Engineering an antibody Fv against the YqfO NIF3/CutA domain

The target was the bacterial Bsu YqfO NIF3/CutA domain, whose residues carry no prefix: MVQISFYVPEIDLEIVKNAMFDAGAGRYNNYEQCAWQTIGMGQFKPIGDAHPTIGLLDKLEVIKEYKVEMICTDDHLPRALEAMKFAHPYEEIAYTVIKMENQ

The starting Fv, with its heavy (H:) and light (L:) chains each numbered sequentially, was: VH: EVQLVESGGGVVQPGRSLRLSCAASGFTFSDYYMHWVRQAPGKGPEWVAVISGTFGLTHSADSVKGRFTISRDNSFNTLYLQMNSLGPEDTAVYYCARESNLSASIRSKAILEFWGQGTLVTVSS VL: QSVLTQPPSVSGAPGQRVTISCTGSSSKFSAGNAVHWYQQLPGRAPKLLIFDNNHRLSGVPDRFSGSKSGTSASLAITGLQTEDEAYYYCQSRLSSSPSLVFGGGTKVTVL

Here is the predicted structure of the unmutated complex.
């Protein structure tokens, strides 16, 4: 059992969540489409050879985005991550996968 | 060398079905998203469908949704397009294309670097 | 209406500069959507020239350049040559779906 966390723009939020739900993430007992989300401000500074679609080289950018969390079984995890990447607008996605202690 | 070779085009009557194939070589096929793009005579390209590498997640253009199905066989390095209920509006050259992993930008997607030669589909009475 | 709008044609004499616009007209196309550019010679498949708004593919002459500002992208050809006569297409991936869209194309004519 893992927790998946990722960041996504508002316009893409529902499409990415639904792609991951369809791949088996966010299931718990008799409930599906289980997720937590919060709006926040993400930031980054493109440096070196970065070619940003948004922002300028060496300038700090601050953007409005959502953090999404959902749980997933280990056997669904590879498909759920491919689904997230398939639906996500970015080639490089900020995300983490954290192993949950067994109950 | 990356090579993509489409086949299966031809002349079909309206309402019929046709299956296109794209043979891929020169790269690890399962690592790459693959696309079908069509081009009607005298018109620009129109994107048709995409399929992801390992698990074969798909998305299709609204103009073909429900009629066309993209698929792949990673063991035979082959991409497919099943086209059902064909009409005159489906007459086009059909290309397969490989989405590249050109990693110059973290926010770049859907770069179609390699294209096949195309196969002509004509829907005619 | 096309999501990406291009002029149907542009022309120039050899050695001149021409530009081709590509303008988004949909809520699914924003400043954050990268634009890619393709050249198509008669009877051939499209060939990638520029990706990520302004990156030339290896082997593409530096007289080709791309830029993007907001929802408007541009391909520029400087030092126009007779072999540059072709159709040029912009392309992007939409927001909120893994769908791709092409512009209607621009014929470049060398006078």
């Amino acid at each position: 059992m893992v927790q998946i966390s990722f960041y996504v723009p508002e316009i893409d939020l529902e499409i990415v969540k639904n792609a991951m739900f369809d791949a088996g993430a966010g299931r718990y007992n008799n409930y599906e489409q289980c997720a937590w989300q919060t709006i926040g401000m993400g930031q980054f500074k493109p440096i070196g050879d970065a070619h940003p679609t948004i922002g300028l080289l060496d300038k700090l950018e601050v953007i409005k985005e959502y953090k999404v969390e959902m749980i997933c079984t280990d056997d669904h995890l590879p498909r759920a991550l491919e689904a997230m990447k398939f639906a996500h607008p970015y080639e490089e996605i900020a995300y983490t996968v954290i192993k949950m202690e067994n109950q | 060398e990356v090579q993509l070779v489409e086949s299966g085009g031809g002349v079909v009557q309206p309402g019929r079905s046709l299956r296109l194939s794209c043979a891929a070589s020169g790269f690890t096929f399962s690592d790459y998203y693959m696309h079908w793009v069509r081009q009607a005579p005298g018109k620009g390209p129109e994107w048709v469908a995409v399929i992801s590498g390992t698990f074969g997640l798909t998305h299709s253009a609204d103009s073909v949704k429900g009629r066309f199905t993209i698929s792949r066989d990673n063991s035979f390095n082959t991409l497919y397009l099943q086209m059902n209920s064909l009409g005159p509006e489906d007459t086009a050259v059909y290309y397969c294309a490989r989405e590249s992993n050109l990693s110059a930008s973290i926010r770049s997607k859907a770069i179609l670097e390699f294209w096949g030669q195309g196969t002509l589909v004509t829907v005619s009475s | 209406q096309s999501v990406l709008t291009q002029p149907p044609s542009v022309s120039g004499a050899p050695g001149q500069r021409v530009t081709i616009s590509c303008t988004g007209s949909s809520s699914k196309f924003s400043a954050g959507n990268a634009v890619h550019w393709y050249q198509q010679l008669p009877g051939r498949a499209p060939k990638l020239l520029i990706f990520d708004n302004n990156h030339r593919l290896s082997g593409v002459p530096d007289r080709f350049s791309g830029s993007k500002s907001g929802t408007s992208a541009s391909l520029a050809i400087t030092g126009l040559q007779t072999e540059d006569e072709a159709y040029y297409y912009c392309q992007s991936r939409l927001s909120s779906s893994p769908s791709l869209v092409f512009g209607g194309g621009t014929k470049v004519t060398v006078l």

Every verdict on binding came from scoring predicted structures, so neither structures nor outcomes were measured.

The first round tried H:S103R/L:P98L. H:S103 had no lasting contact with the target, while L:P98 rested against target F86. The pair was predicted to improve binding and became the incumbent, the best design so far. H:R103 formed a salt bridge with E91, and L:L98 reached I15 and A87 as well as F86, although H:H59 lost touch with F86. Charge pairing, wider hydrophobic coverage or both could account for the gain.

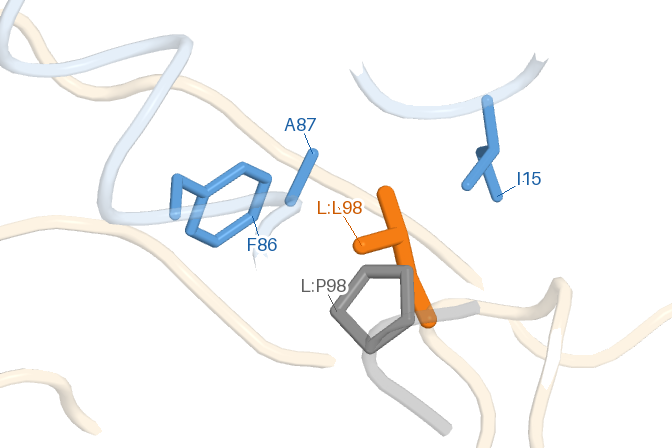
L:P98L beside I15, F86 and A87, with the old side chain gray, the new one orange and target residues blue. These views use one predicted model apiece and draw its polar contacts as dashes; a bond that most other predictions lack is treated as absent in the text.

Round two brought H:G53K/H:A110G/L:H55Y. H:G53 grazed E82, H:A110 had no steady partner, and L:H55 lay against target H51. The modelled interface improved, and all three swaps were kept. L:Y55 stayed against H51 and hydrogen-bonded to its backbone, while the heavy-chain swaps added no contacts and H:R103 lost its bridge to E91. The tyrosine's longer reach was a plausible cause, though it was not tested alone.

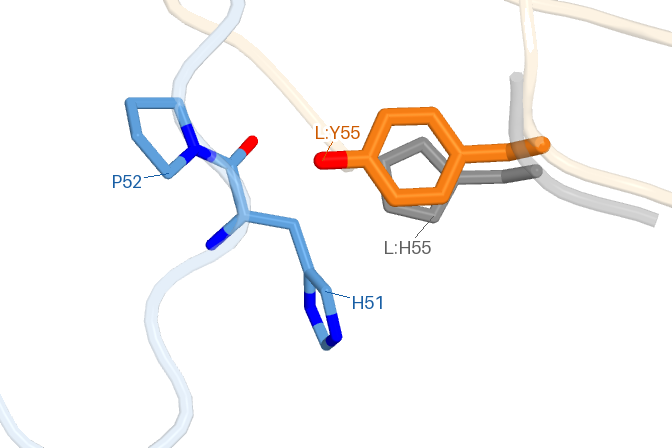
L:H55Y with target H51 and P52.

Next came H:R103M/H:K109W/L:Y55L. H:R103 now leaned on E92, and L:Y55 held H51. H:K109 lay along P89, Y90 and E91 and hydrogen-bonded to the backbone of K85, F86 and H88. The modelled interaction got far weaker, so the incumbent stood. H:W109 engaged only P89, L:L55 touched H51 without a hydrogen bond, and H:M103 met E91 and E92. Losing the lysine was probably costly, since its ammonium group can serve several backbone carbonyls at once and an indole cannot, but the other swaps may have contributed.

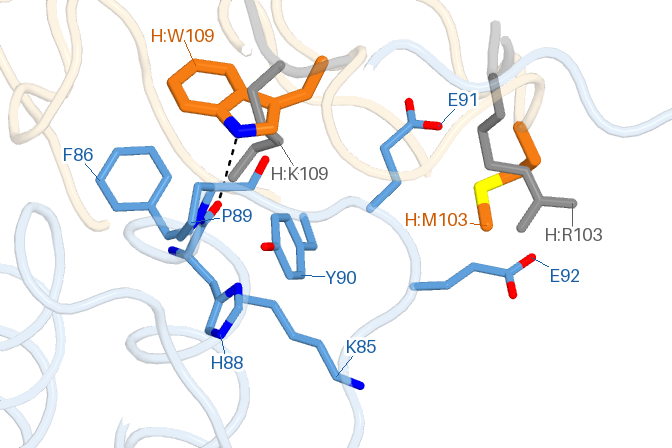
H:K109W/H:R103M with target K85, F86 and H88 through E92.

In H:Y33Q/H:V50D/L:S27G, both original heavy-chain residues bordered F86, and L:S27 brushed I11. The set was expected to hurt and was dropped. H:Q33 and H:D50 still met F86, but H:K109 lost its bond to that residue's backbone and L:L98 slipped off it, despite some new contacts elsewhere. Polar groups, especially a carboxylate, likely made poor neighbors for a phenyl ring.

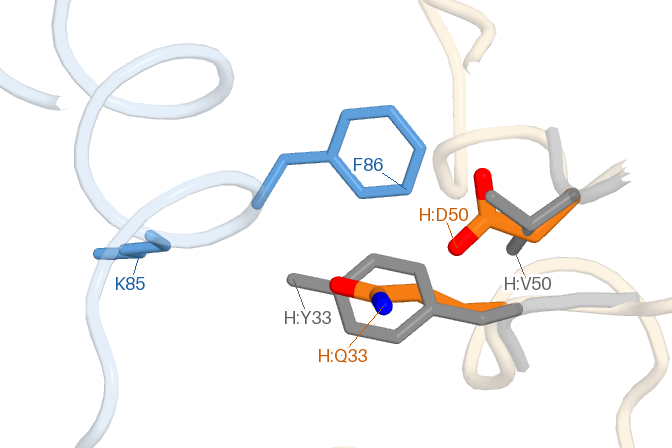
H:Y33Q/H:V50D near target K85 and F86.

The fifth round tested H:F55L alone. This CDR-H2 phenylalanine covered P78, R79 and E82 on a target helix, with a backbone hydrogen bond to E82. The swap was predicted to destabilize the complex severely and was rejected. Leucine kept the same partners and even added a backbone bond to R79, so the contacts did not explain the result. Perhaps a broad, flat ring fitted the helix more closely than a branched side chain.

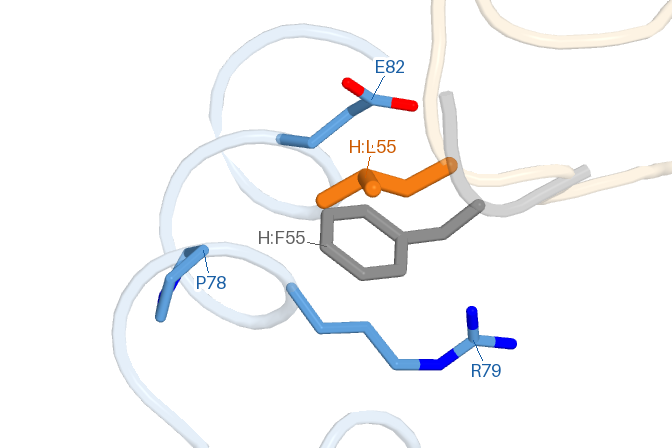
H:F55L against target P78, R79 and E82.

H:S52W/H:L57F enlarged two residues in the same loop. H:S52 had hydrogen-bonded to E82 and touched F86, and H:L57 had spanned E82, A83 and F86. The modelled interface deteriorated sharply, and neither swap was retained. The binder could not be placed with confidence, leaving no reliable new contacts to inspect. Crowding against the helix was a reasonable guess.

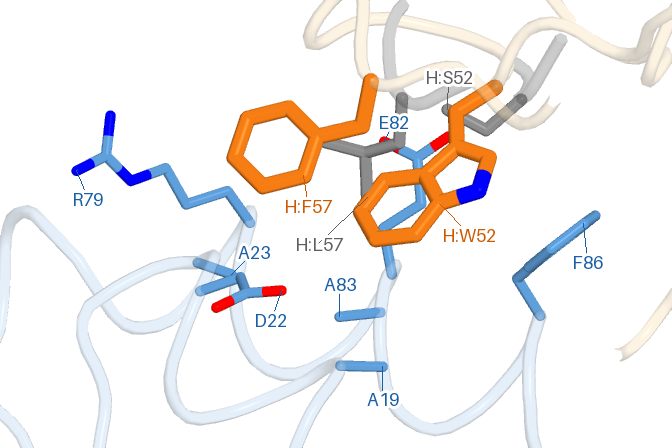
H:S52W/H:L57F amid target residues including E82, A83 and F86.

Round seven tried L:D52K/L:R93L. L:D52 only skimmed T53, whereas L:R93 hydrogen-bonded to the backbone of A87. Predicted binding was about the same, and the incumbent stayed. L:K52 bonded to the H51 backbone and formed a salt bridge with E91, which was no longer close to the like-charged H:E99. However, L:L93 made no steady contact, and H:K109 let go of K85 and Y90. Gains and losses may have cancelled.

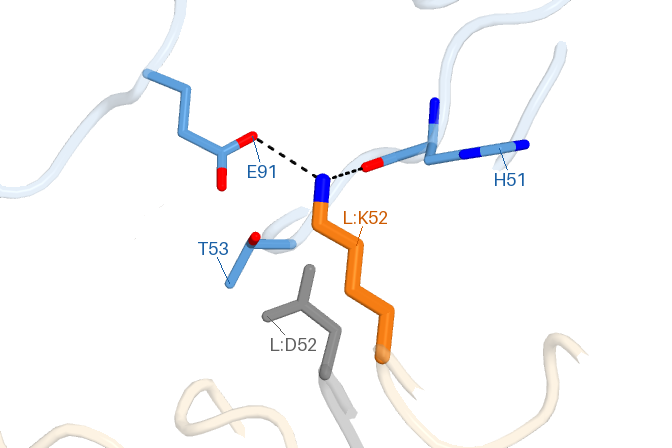
L:D52K with target H51, T53 and E91.

H:Y33W/L:S95G replaced a tyrosine resting on F86 and a serine resting on I11. This pair was predicted to impair binding greatly and was discarded. H:W33 reached K85 as well as F86, but L:G95 left I11, L:S96 lost its backbone bond to D12, and L:L98 came away from I15. Glycine may have loosened CDR-L3, or the bulkier indole may have shifted the fit around F86.

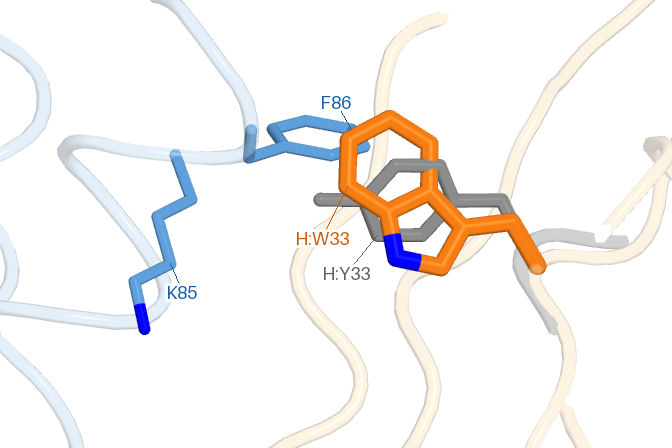
H:Y33W beside target K85 and F86.

The ninth round combined H:L57N/L:R93K/L:S97T. Beforehand, H:L57 covered E82, A83 and F86, L:R93 bonded to the A87 backbone, and L:S97 lay at the edge of I15. The modelled interaction got weaker, leaving the incumbent in place. H:N57 lost E82, L:K93 gave up the backbone bond and merely grazed P89, and L:T97 stayed marginal, while L:L98 lost I15. Reduced hydrophobic cover and the missing bond were both possible causes.

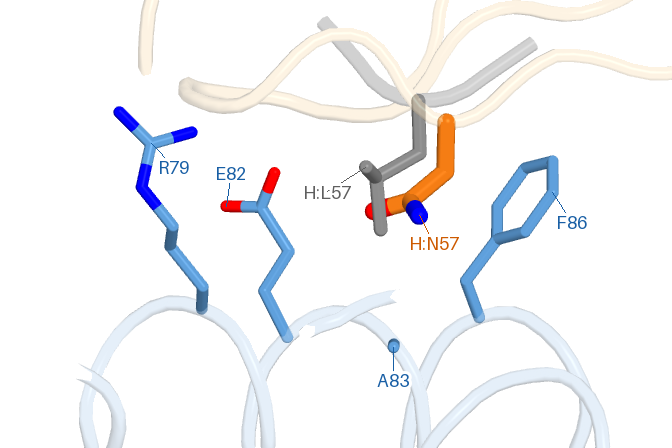
H:L57N with target R79, E82, A83 and F86.

H:G56R put a long, positive side chain where glycine had scarcely reached E82. The modelled interface was essentially unchanged, and the swap was not adopted. Arginine made equally little contact and formed no salt bridge, suggesting that this position was poorly placed to use the nearby charge.

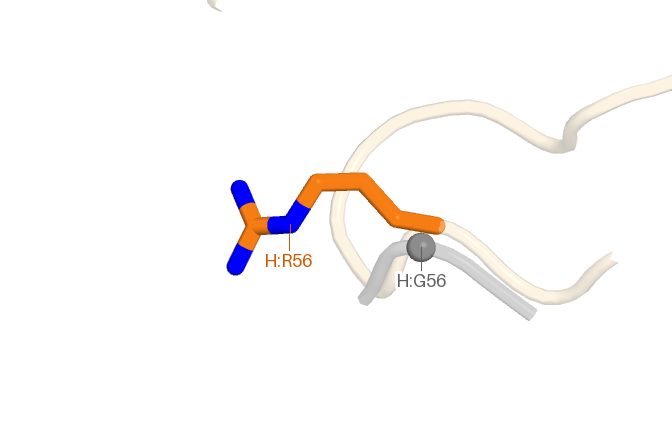
H:G56R, with no target residue close enough to be drawn.

Round eleven tested L:S96Y, at a serine that touched I11 and hydrogen-bonded through its backbone to D12. The swap was expected to hurt, so serine remained. Tyrosine kept the I11 contact but lost the bond to D12. Making room for the ring may have displaced the loop backbone.

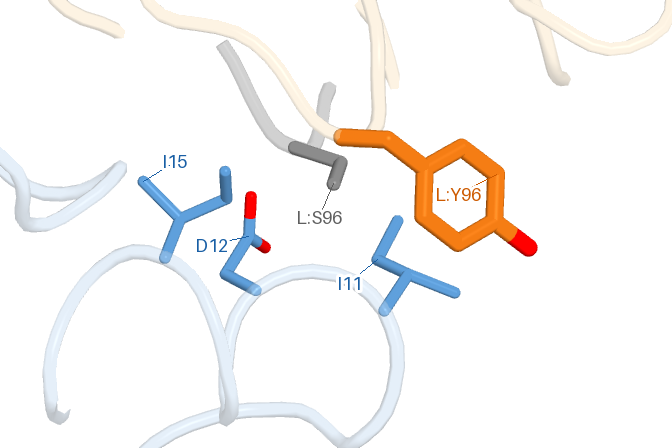
L:S96Y near target I11, D12 and I15.

H:S52I/H:G56N/L:S97L followed. H:S52 bonded to E82 and touched F86, while H:G56 and L:S97 had only glancing contact with E82 and I15, respectively. These swaps were predicted to destabilize the complex markedly and were set aside. H:I52 still met E82 and F86 but had no hydroxyl to offer, and the other two positions stayed peripheral. The backbone bonds from H:T54 and H:F55 to E82 also vanished, and H:L57 left F86. The likeliest reading was that the loop needed a small polar residue to cradle the glutamate, though no swap was isolated.

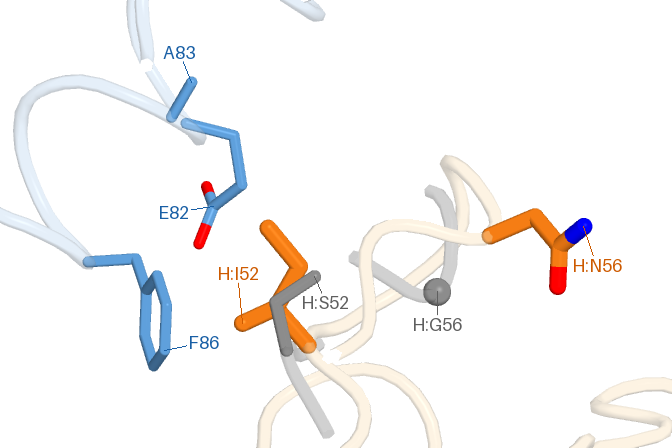
H:S52I/H:G56N with target E82, A83 and F86.

L:N53S shortened a CDR-L2 residue that just brushed target T53. It was expected neither to help nor to hurt, and the incumbent was retained. Serine made no lasting contact, so the asparagine had probably contributed little.

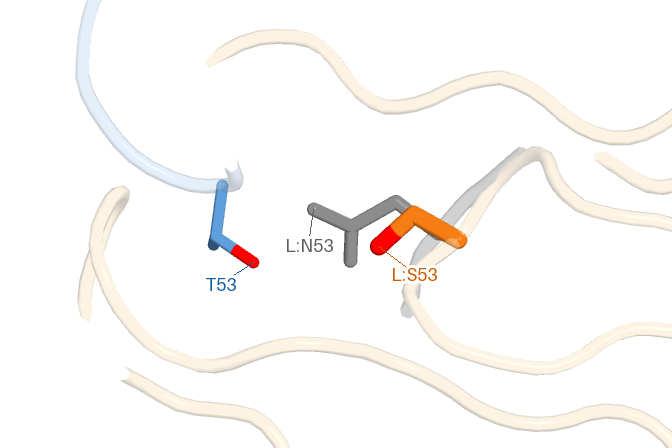
L:N53S beside target T53.

Round fourteen tried H:L57R, changing only the leucine over E82, A83 and F86. The modelled interface deteriorated, and leucine was kept. Arginine still touched A83 and F86 and extended to A19, bonding to its backbone, but it lost E82 despite their opposite charges. A compact hydrophobic side chain apparently suited this spot better, as the earlier asparagine variant had also suggested.

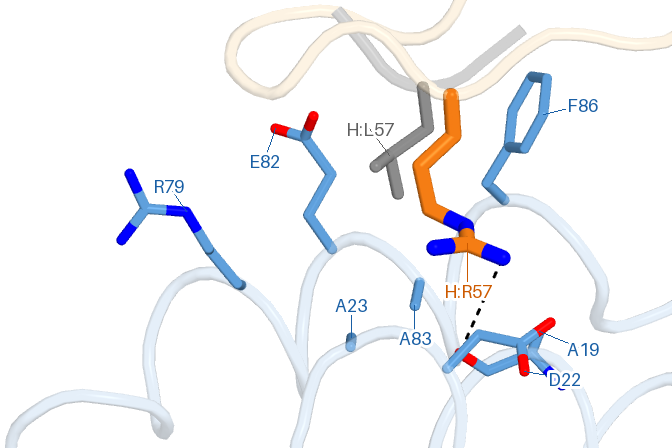
H:L57R amid target residues including A19, E82, A83 and F86.

L:L98Y exchanged the leucine lying against I15, F86 and A87 for an aromatic residue. The modelled interaction got stronger, and this design became the incumbent. Tyrosine kept the same partners, and H:H59 returned to F86. The larger ring probably filled the space between the two target helices more completely.

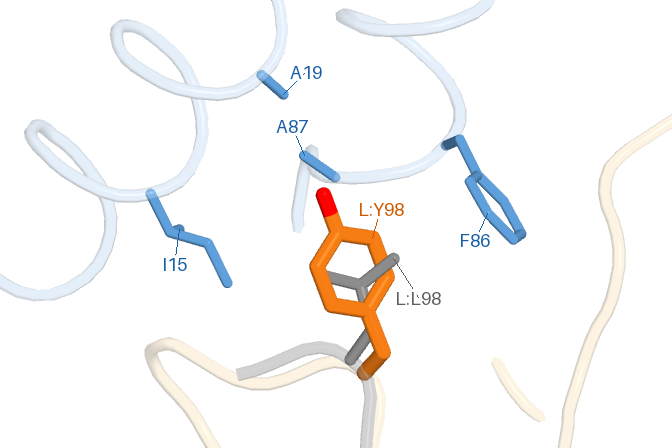
L:L98Y with target I15, A19, F86 and A87.

Round sixteen introduced H:R103Y/H:R107K/L:S27G. In the incumbent, H:R103 formed a salt bridge with E92, H:R107 formed one with D12 and leaned on Y90, and L:S27 grazed I11. Predicted binding hardly moved, and the swaps were not carried forward. Both bridges disappeared and H:Y103 found no steady partner, but H:K107 met H51 and made a backbone-to-backbone bond with E91, while L:R93 gained a bond to the H88 backbone. L:G27 remained marginal. Either the bridges were worth little or the new contacts compensated.

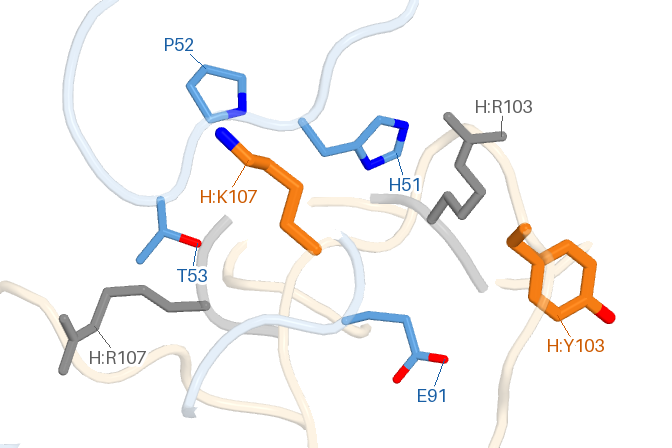
H:R107K/H:R103Y with target H51, P52, T53 and E91, the old binder overlaid on the new pose.

In H:T54R/L:K28N, the threonine had bonded to E82 through its backbone, and the lysine had no regular target contact. The complex was predicted to be about as stable as before, so the incumbent held. H:R54 preserved the bond, and L:N28 only skimmed I11. A contact made by the main chain evidently could tolerate a different side chain.

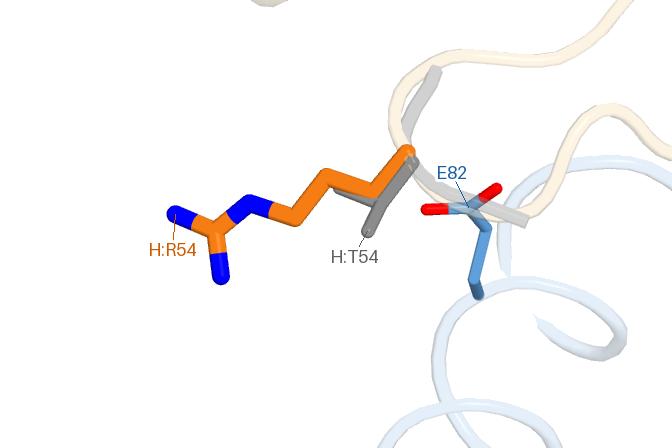
H:T54R beside target E82.

The best design overall came from round fifteen and carried H:G53K/H:S103R/H:A110G/L:H55Y/L:P98Y. Together these swaps were predicted to improve binding greatly over the start, with a confidently modelled interface. Its sequence was: VH: EVQLVESGGGVVQPGRSLRLSCAASGFTFSDYYMHWVRQAPGKGPEWVAVISKTFGLTHSADSVKGRFTISRDNSFNTLYLQMNSLGPEDTAVYYCARESNLRASIRSKGILEFWGQGTLVTVSS VL: QSVLTQPPSVSGAPGQRVTISCTGSSSKFSAGNAVHWYQQLPGRAPKLLIFDNNYRLSGVPDRFSGSKSGTSASLAITGLQTEDEAYYYCQSRLSSSYSLVFGGGTKVTVL

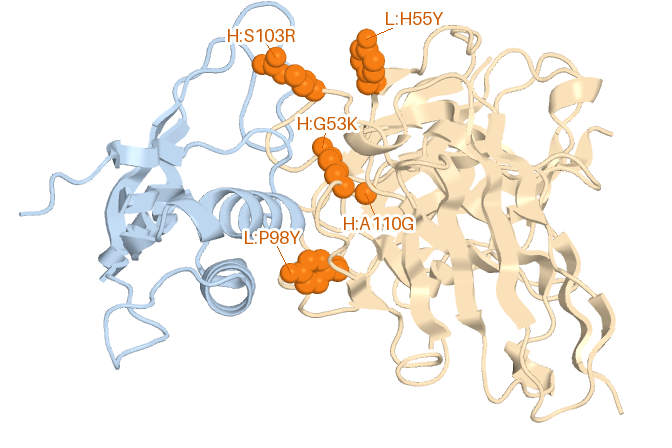
The whole final complex, with the target pale blue, the binder pale orange and side chains that differ from the start as orange spheres.

The predictions favored a binder that enclosed target F86 in hydrophobic and aromatic side chains: H:Y33, H:V50, H:L57, H:H59 and L:Y98, the last also covering I15 and A87 and being the only gain traced to a single swap. On the same helix, they favored an aromatic H:F55 over P78 and R79, and a small hydroxyl-bearing H:S52 joining the CDR-H2 backbone in holding E82. Elsewhere, the preferred design offered H:K109 to the backbone of K85, F86 and H88, L:Y55 to H51, and the small serines L:S95 and L:S96 to the I11 and D12 patch. Its salt bridges appeared more replaceable.

The clearest swaps to avoid, each predicted to impair binding on its own, were H:F55L, H:L57R and L:S96Y. With less certainty, because they came in combinations, the predictions also disfavored bulk at H:S52, tryptophan at H:Y33 or H:K109, glycine at L:S95, and polar replacements for the hydrophobic residues around F86.